The target was RelE, the toxin of an addiction module from Gammaproteobacteria, and the binder was a 113-residue nanobody. All structures here were modeled rather than measured, so every effect on binding is a prediction.

Target sequence: MRVISKKPIREFWERHPEGRPVLEEWFRKVSRLAAVSFPELRQVFRSADYVDGYTLFDVGGNKYRIATVIHYDRQRLYVREVMTHAEYDRNAWRRK

Starting nanobody: EVQLVESGGGVVQPGGSLRLSCVASRILVSDIIMAWYRQTPGNQRDWLATIVFDGDIEYADSVKGRFTVSRDNAKNTVYLQMNSLRPEDTALYYCRDEENDYWGQGTLVTVSS

This is the structural model for those sequences.
Amino acid sequence: MRVISKKPIREFWERHPEGRPVLEEWFRKVSRLAAVSFPELRQVFRSADYVDGYTLFDVGGNKYRIATVIHYDRQRLYVREVMTHAEYDRNAWRRK
Amino acid sequence: EVQLVESGGGVVQPGGSLRLSCVASRILVSDIIMAWYRQTPGNQRDWLATIVFDGDIEYADSVKGRFTVSRDNAKNTVYLQMNSLRPEDTALYYCRDEENDYWGQGTLVTVSS
């Protein structure tokens, strides 16, 4: 899938440098993924969750969360928010 | 309900320029993923460009370098600047909220000599 965009991921690891290796690995894995549905995506990302139209990734052994919107028909993944586990509870990544 | 209203379509000569507008209501354009599409009769809608929350923009290869997306948060508006227009750019142009699957009614662009 094409990730749109890498910018929020890069800005996040600039604030959290120790997360860079796991976030770069997540980016590489999702960029190579050709899943056509959430069930297929979950075969690769076992801890991924689907909540209110968002696909949530658990990265770095529960340290980070990435909220995304995925269009499987166009093979596009839109990055909504990159968060620490603590920031996830703010709901800043959800629509109003 | 989210509402999207396109405007700025018209008749233009080949090589000309137009700027389309998409005004959103009941949602902030800075809080959603907005995309531009176009449709010719008898065909599926073609994706052209997307602007995401942080202002990053992706273009389809067919329009890259000729079309430019911008956003004015104060006017709650997303723009499509179309340059170097060709007859094959003749279509009904739509904006879309990619998160909630809302479409505008479209604005017609005709490129004809």

Residues are numbered sequentially along each chain, without an antibody numbering scheme. The site lay mostly on the target's strands, where I4, V69, H71 and Y78 sat among the basic R2, R76 and R80, with R74 in a helix and S5 and R95 in loops. The nanobody met it with all three CDRs and its framework residues Y37 and W47.

## Step 1: F53W/N100G

Against the target, F53W/N100G made for a better predicted binder. In CDR2, F53 had rested against target R80, and the larger tryptophan ring covered target V79 as well. In CDR3, N100 had held no lasting contact, whereas glycine grazed target R95, and the neighboring E99 now packed against that arginine. Either swap could have supplied the gain, and both entered the running best.

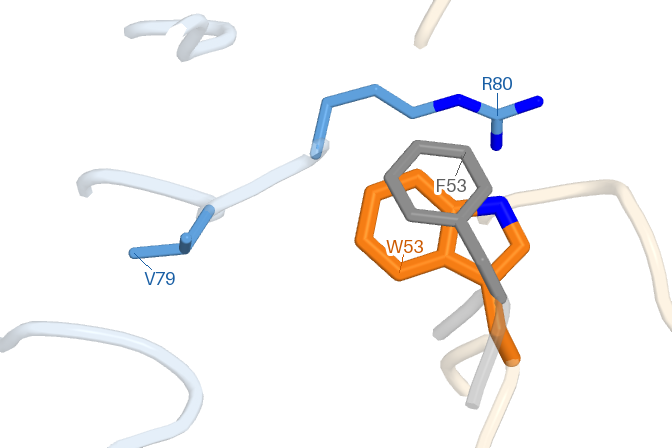
F53W beside target V79 and R80, with the old side chain in gray, the new one in orange and target residues in blue. In every panel, a dashed line is a polar contact in that particular model; the text follows the consensus of the predictions, so the two can differ.

## Step 2: E58D

The computed affinity conferred by E58D exceeded that of the running best. This CDR2 position kept its salt bridges to target R2 and R76, and the shorter aspartate added packing and a hydrogen bond with target Y78. Binder T50 also hydrogen-bonded to that tyrosine, and binder D56 settled against target I4 and S5. Pulling the charge closer to the backbone probably allowed a snugger CDR2 fit, outweighing two polar contacts lost in CDR3. The swap was kept.

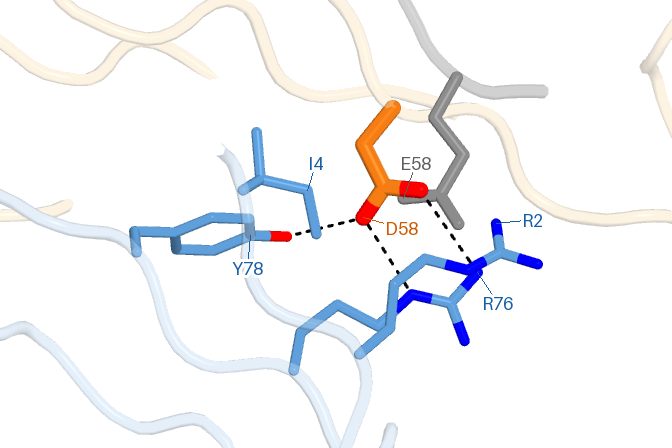
E58D among target R2, I4, R76 and Y78.

## Step 3: D58E/G100S

Relative to the running best, D58E/G100S seemed to strongly disfavor complex formation in the model. Glutamate still paired with target R2 and R76 but let go of I4 and Y78, and the contacts just gained by binder T50 and D56 disappeared. The serine found no stable partner. The return to glutamate likely cost something, given step 2, but the serine's share could not be separated. Both swaps were dropped.

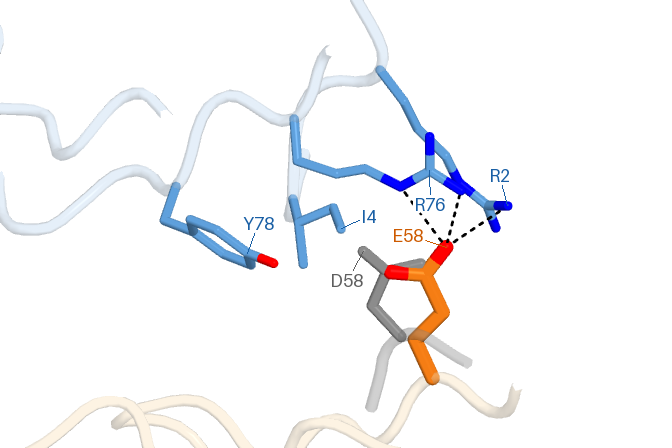
D58E with target R2, I4, R76 and Y78.

## Step 4: T50F

With T50F, binding was predicted to be far poorer. The CDR2 threonine had packed and hydrogen-bonded against target Y78. The variant could not be placed reliably on the target, so its contacts were unknown. A phenyl ring may simply have been too bulky for this spot, and threonine stayed.

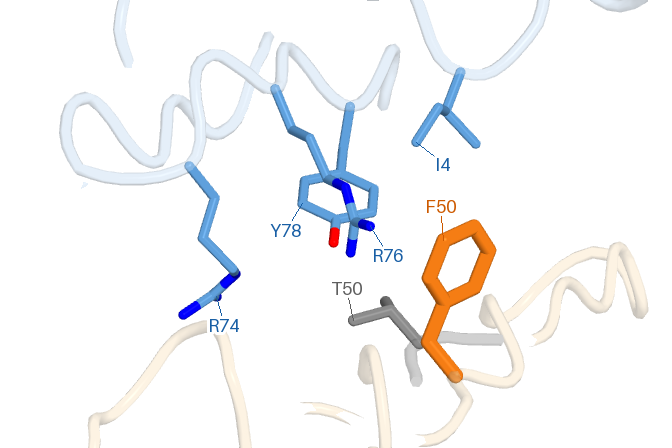
T50F near target I4, R74, R76 and Y78.

## Step 5: G100Y

Carrying G100Y, the modeled complex appeared about as stable as the running best. Tyrosine lay against target R95, which glycine had only brushed, and binder E99 formed a salt bridge to the same arginine. These added contacts brought no clear benefit, for reasons the model left open. Glycine was retained.

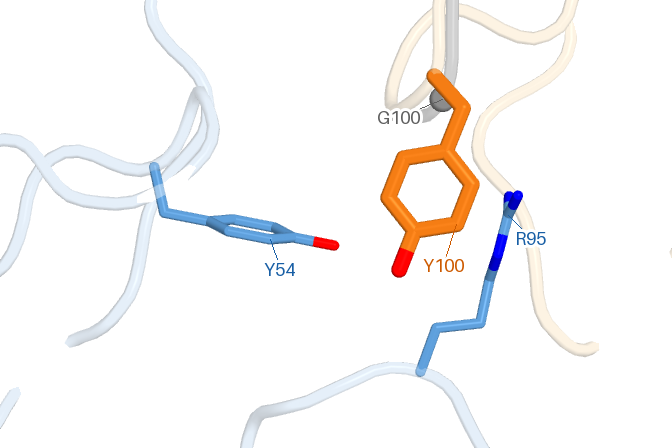
G100Y beside target Y54 and R95.

## Step 6: T50I

T50I in the binder was expected to lower affinity. Isoleucine still packed against target Y78 but had no hydroxyl to bond with it, and binder D58 lost its hold on that tyrosine too. Together with T50F, this suggested that a larger, purely hydrophobic side chain disturbed the fit around Y78. The swap was discarded.

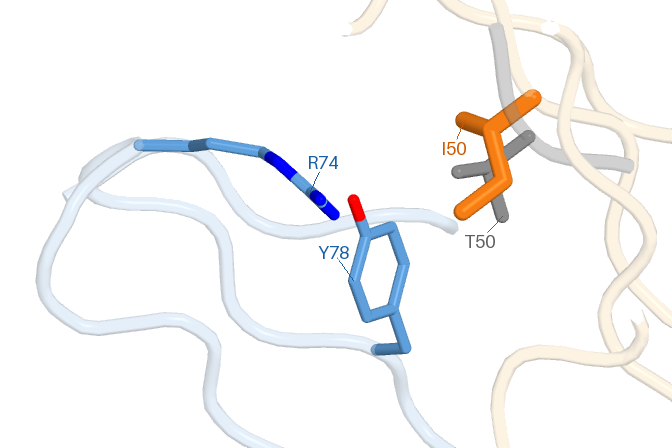
T50I with target R74 and Y78.

## Step 7: E98D

E98D made for a better predicted binder against the target. The CDR3 acid kept its salt bridge to target R74 and gained a backbone hydrogen bond to target H71. The shorter side chain plausibly let the loop approach H71 while preserving the charge pair. The gain came despite three lost CDR2 contacts, including the hydrogen bond from binder T50 to target Y78. D98 joined the running best.

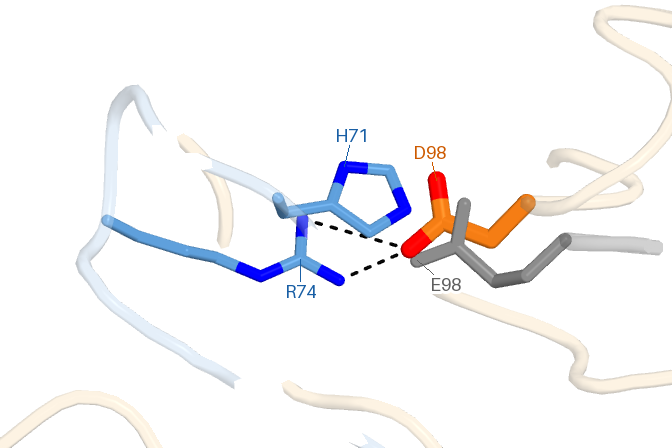
E98D next to target H71 and R74.

## Step 8: D31N

The predicted affinity with D31N trailed that of the running best. In CDR1, D31 had made only glancing contact with target R80, R95 and K96. Asparagine formed a backbone hydrogen bond to R80 but removed a negative charge near three positive side chains. Electrostatic attraction needs no close packing, which may explain why the aspartate mattered. The swap was set aside.

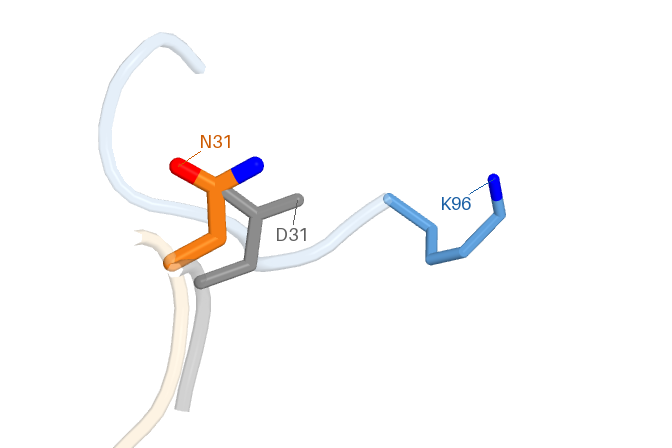
D31N near target K96.

## Step 9: D31S

Compared with the running best, D31S seemed to disfavor formation of the modeled complex. Serine only skimmed target R80 and no longer reached R95 or K96. Two neutral polar replacements had now fallen short, pointing to charge as the useful property, and D31 remained.

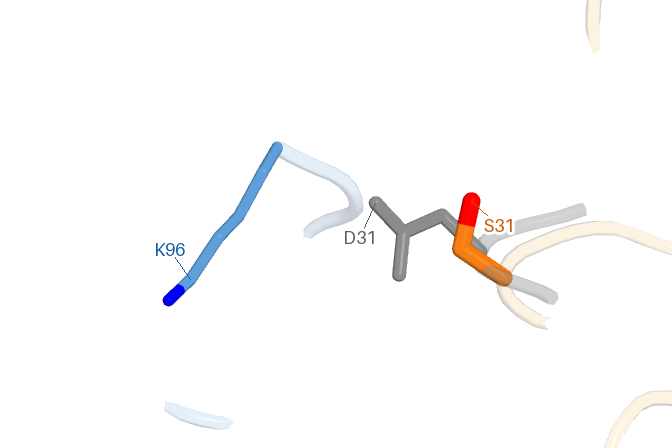
D31S near target K96.

## Step 10: I33L

With I33L in place, binding was predicted to be better. Both isomers packed from CDR1 onto target V69 and Y78, so the change in partners offered no explanation. Elsewhere, binder I27 came to rest on target R95, and binder D54 and D56 engaged target S5. Leucine branches farther from the backbone and may have let the loops seat more comfortably. It was carried forward.

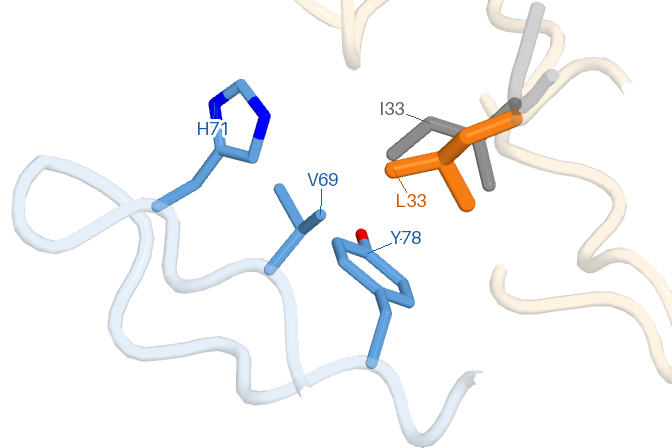
I33L with target V69, H71 and Y78.

## Step 11: D54Q

With D54Q, the computed complex appeared more stable than the running best. The CDR2 aspartate had hydrogen-bonded to target S5, whereas glutamine bonded to the backbone of target V79 and R80. Its longer reach and its amide, which both donates and accepts hydrogen bonds, probably suited that backbone. Binder D56 took over the bond to S5, although binder D58 lost its salt bridge to target R2. The swap was adopted.

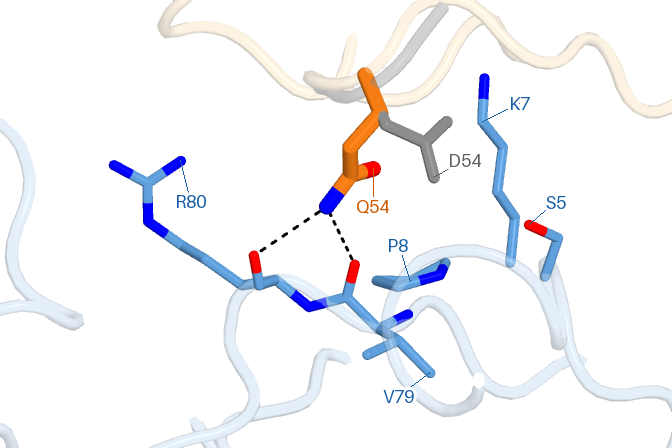
D54Q among target S5, K7, P8, V79 and R80.

## Step 12: D56P/D58H

D56P/D58H was expected to lower affinity sharply. Binder D56 had bonded to target S5, and binder D58 had engaged target I4, R76 and Y78. No dependable binding mode emerged for the variant. Removing two acids opposite a basic surface was a plausible cause, as was proline's constraint on CDR2, but neither swap could be singled out. Both were abandoned.

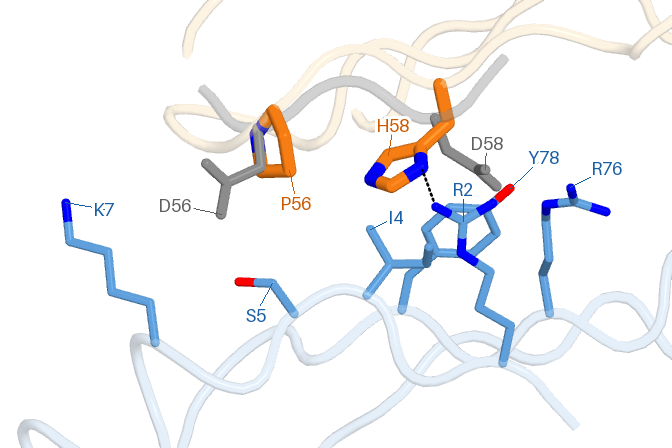
D56P and D58H with target R2, I4, S5, K7, R76 and Y78.

## Step 13: I32L/D98N

Against the target, I32L/D98N made for a worse predicted binder. CDR1 position 32 only grazed target R95, before and after. N98 still packed against target H71 but lost the backbone hydrogen bond to it and the salt bridge to target R74. Binder T50 also traded its hydrogen bond from R74 to Y78. The missing charge looked the likelier cause, though the pairing left that unproven. Neither swap was kept.

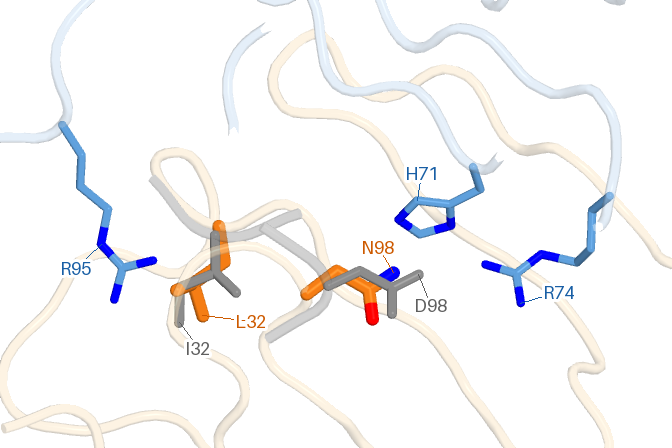
I32L and D98N with target H71, R74 and R95.

## Step 14: D58S

The modeled affinity conferred by D58S fell below that of the running best. Serine still touched target I4, but it offered target R76 a hydrogen bond in place of a salt bridge and lost target Y78 altogether. Binder D31 also lost a salt bridge to target R80. Since glutamate had also fared worse than aspartate, the position appeared to need both negative charge and short reach. D58 stayed.

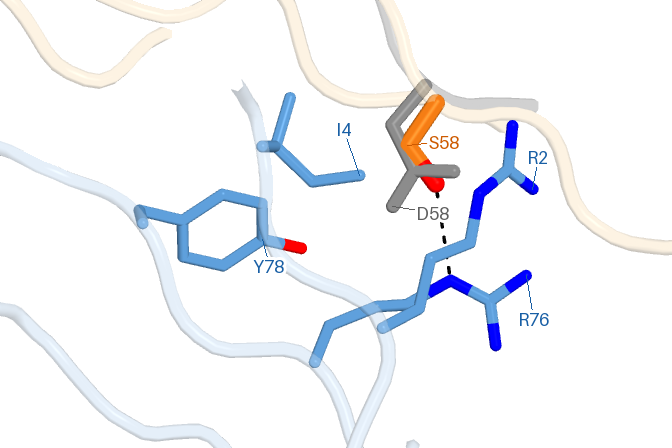
D58S with target R2, I4, R76 and Y78.

## Step 15: D58R

Relative to the running best, D58R was predicted to strongly disfavor complex formation. The model could not settle on a bound arrangement. Arginine would have put a long, positive side chain where aspartate had paired with target R76, near target R2, so repulsion and crowding were both plausible. The swap was rejected.

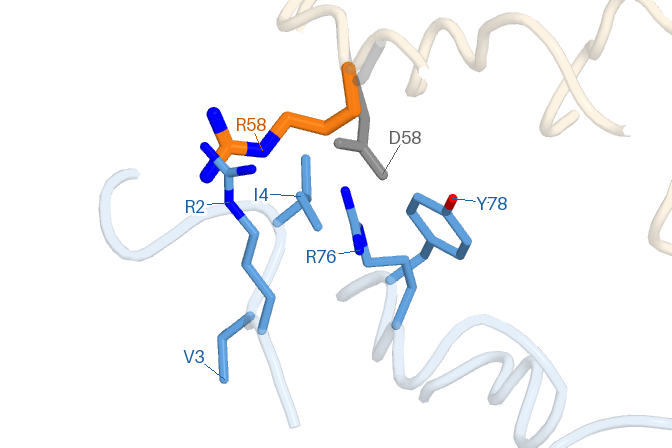
D58R laid onto the earlier design's pose, with target R2, V3, I4, R76 and Y78.

## Step 16: D98L

With D98L, binding was computed to be poorer. Leucine kept the packing against target H71 but gave up the backbone hydrogen bond and the salt bridge to target R74, much as asparagine had. This single swap supported the inference that the acid at position 98 mattered, and D98 was retained.

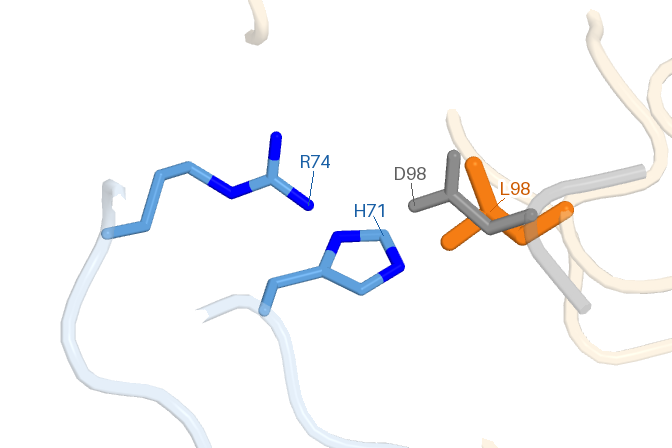
D98L beside target H71 and R74.

## The final design

The best design overall was that of step 11, carrying I33L/F53W/D54Q/E58D/E98D/N100G. It was predicted to bind far better than the starting nanobody, with a confidently modeled interface.

Final sequence: EVQLVESGGGVVQPGGSLRLSCVASRILVSDILMAWYRQTPGNQRDWLATIVWQGDIDYADSVKGRFTVSRDNAKNTVYLQMNSLRPEDTALYYCRDDEGDYWGQGTLVTVSS

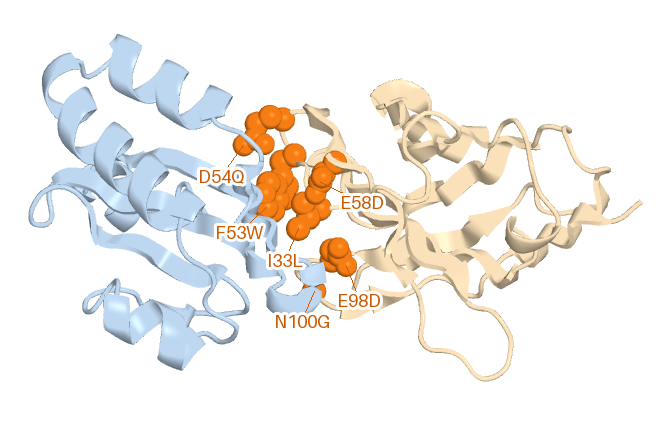
The final complex, with the target in pale blue, the binder in pale orange and the side chains that differ from the start as orange spheres.

## What the target wants

The predictions favored acids facing the target's arginines: binder D58 at R76, D98 at R74 and D31 at R80, with binder D97 and E99 also pairing with R95. At positions 58 and 98, aspartate outperformed glutamate, apparently because it kept the charge pair while allowing extra contact with target Y78 or H71.

Between these charges, the models favored hydrophobic cover for target V69 and Y78, supplied by leucine at binder position 33 and by W53, although tryptophan was never tested alone. They also preferred a small polar threonine at binder position 50 and a glutamine at 54 that could reach the backbone of target V79 and R80. Binder Y37 and W47 supported the interface at target R74.

The predictions argued against neutralizing binder positions 31, 58 or 98, and especially against a positive charge at 58 or an aromatic ring at 50. An aromatic ring at binder position 100 added contact but no predicted benefit.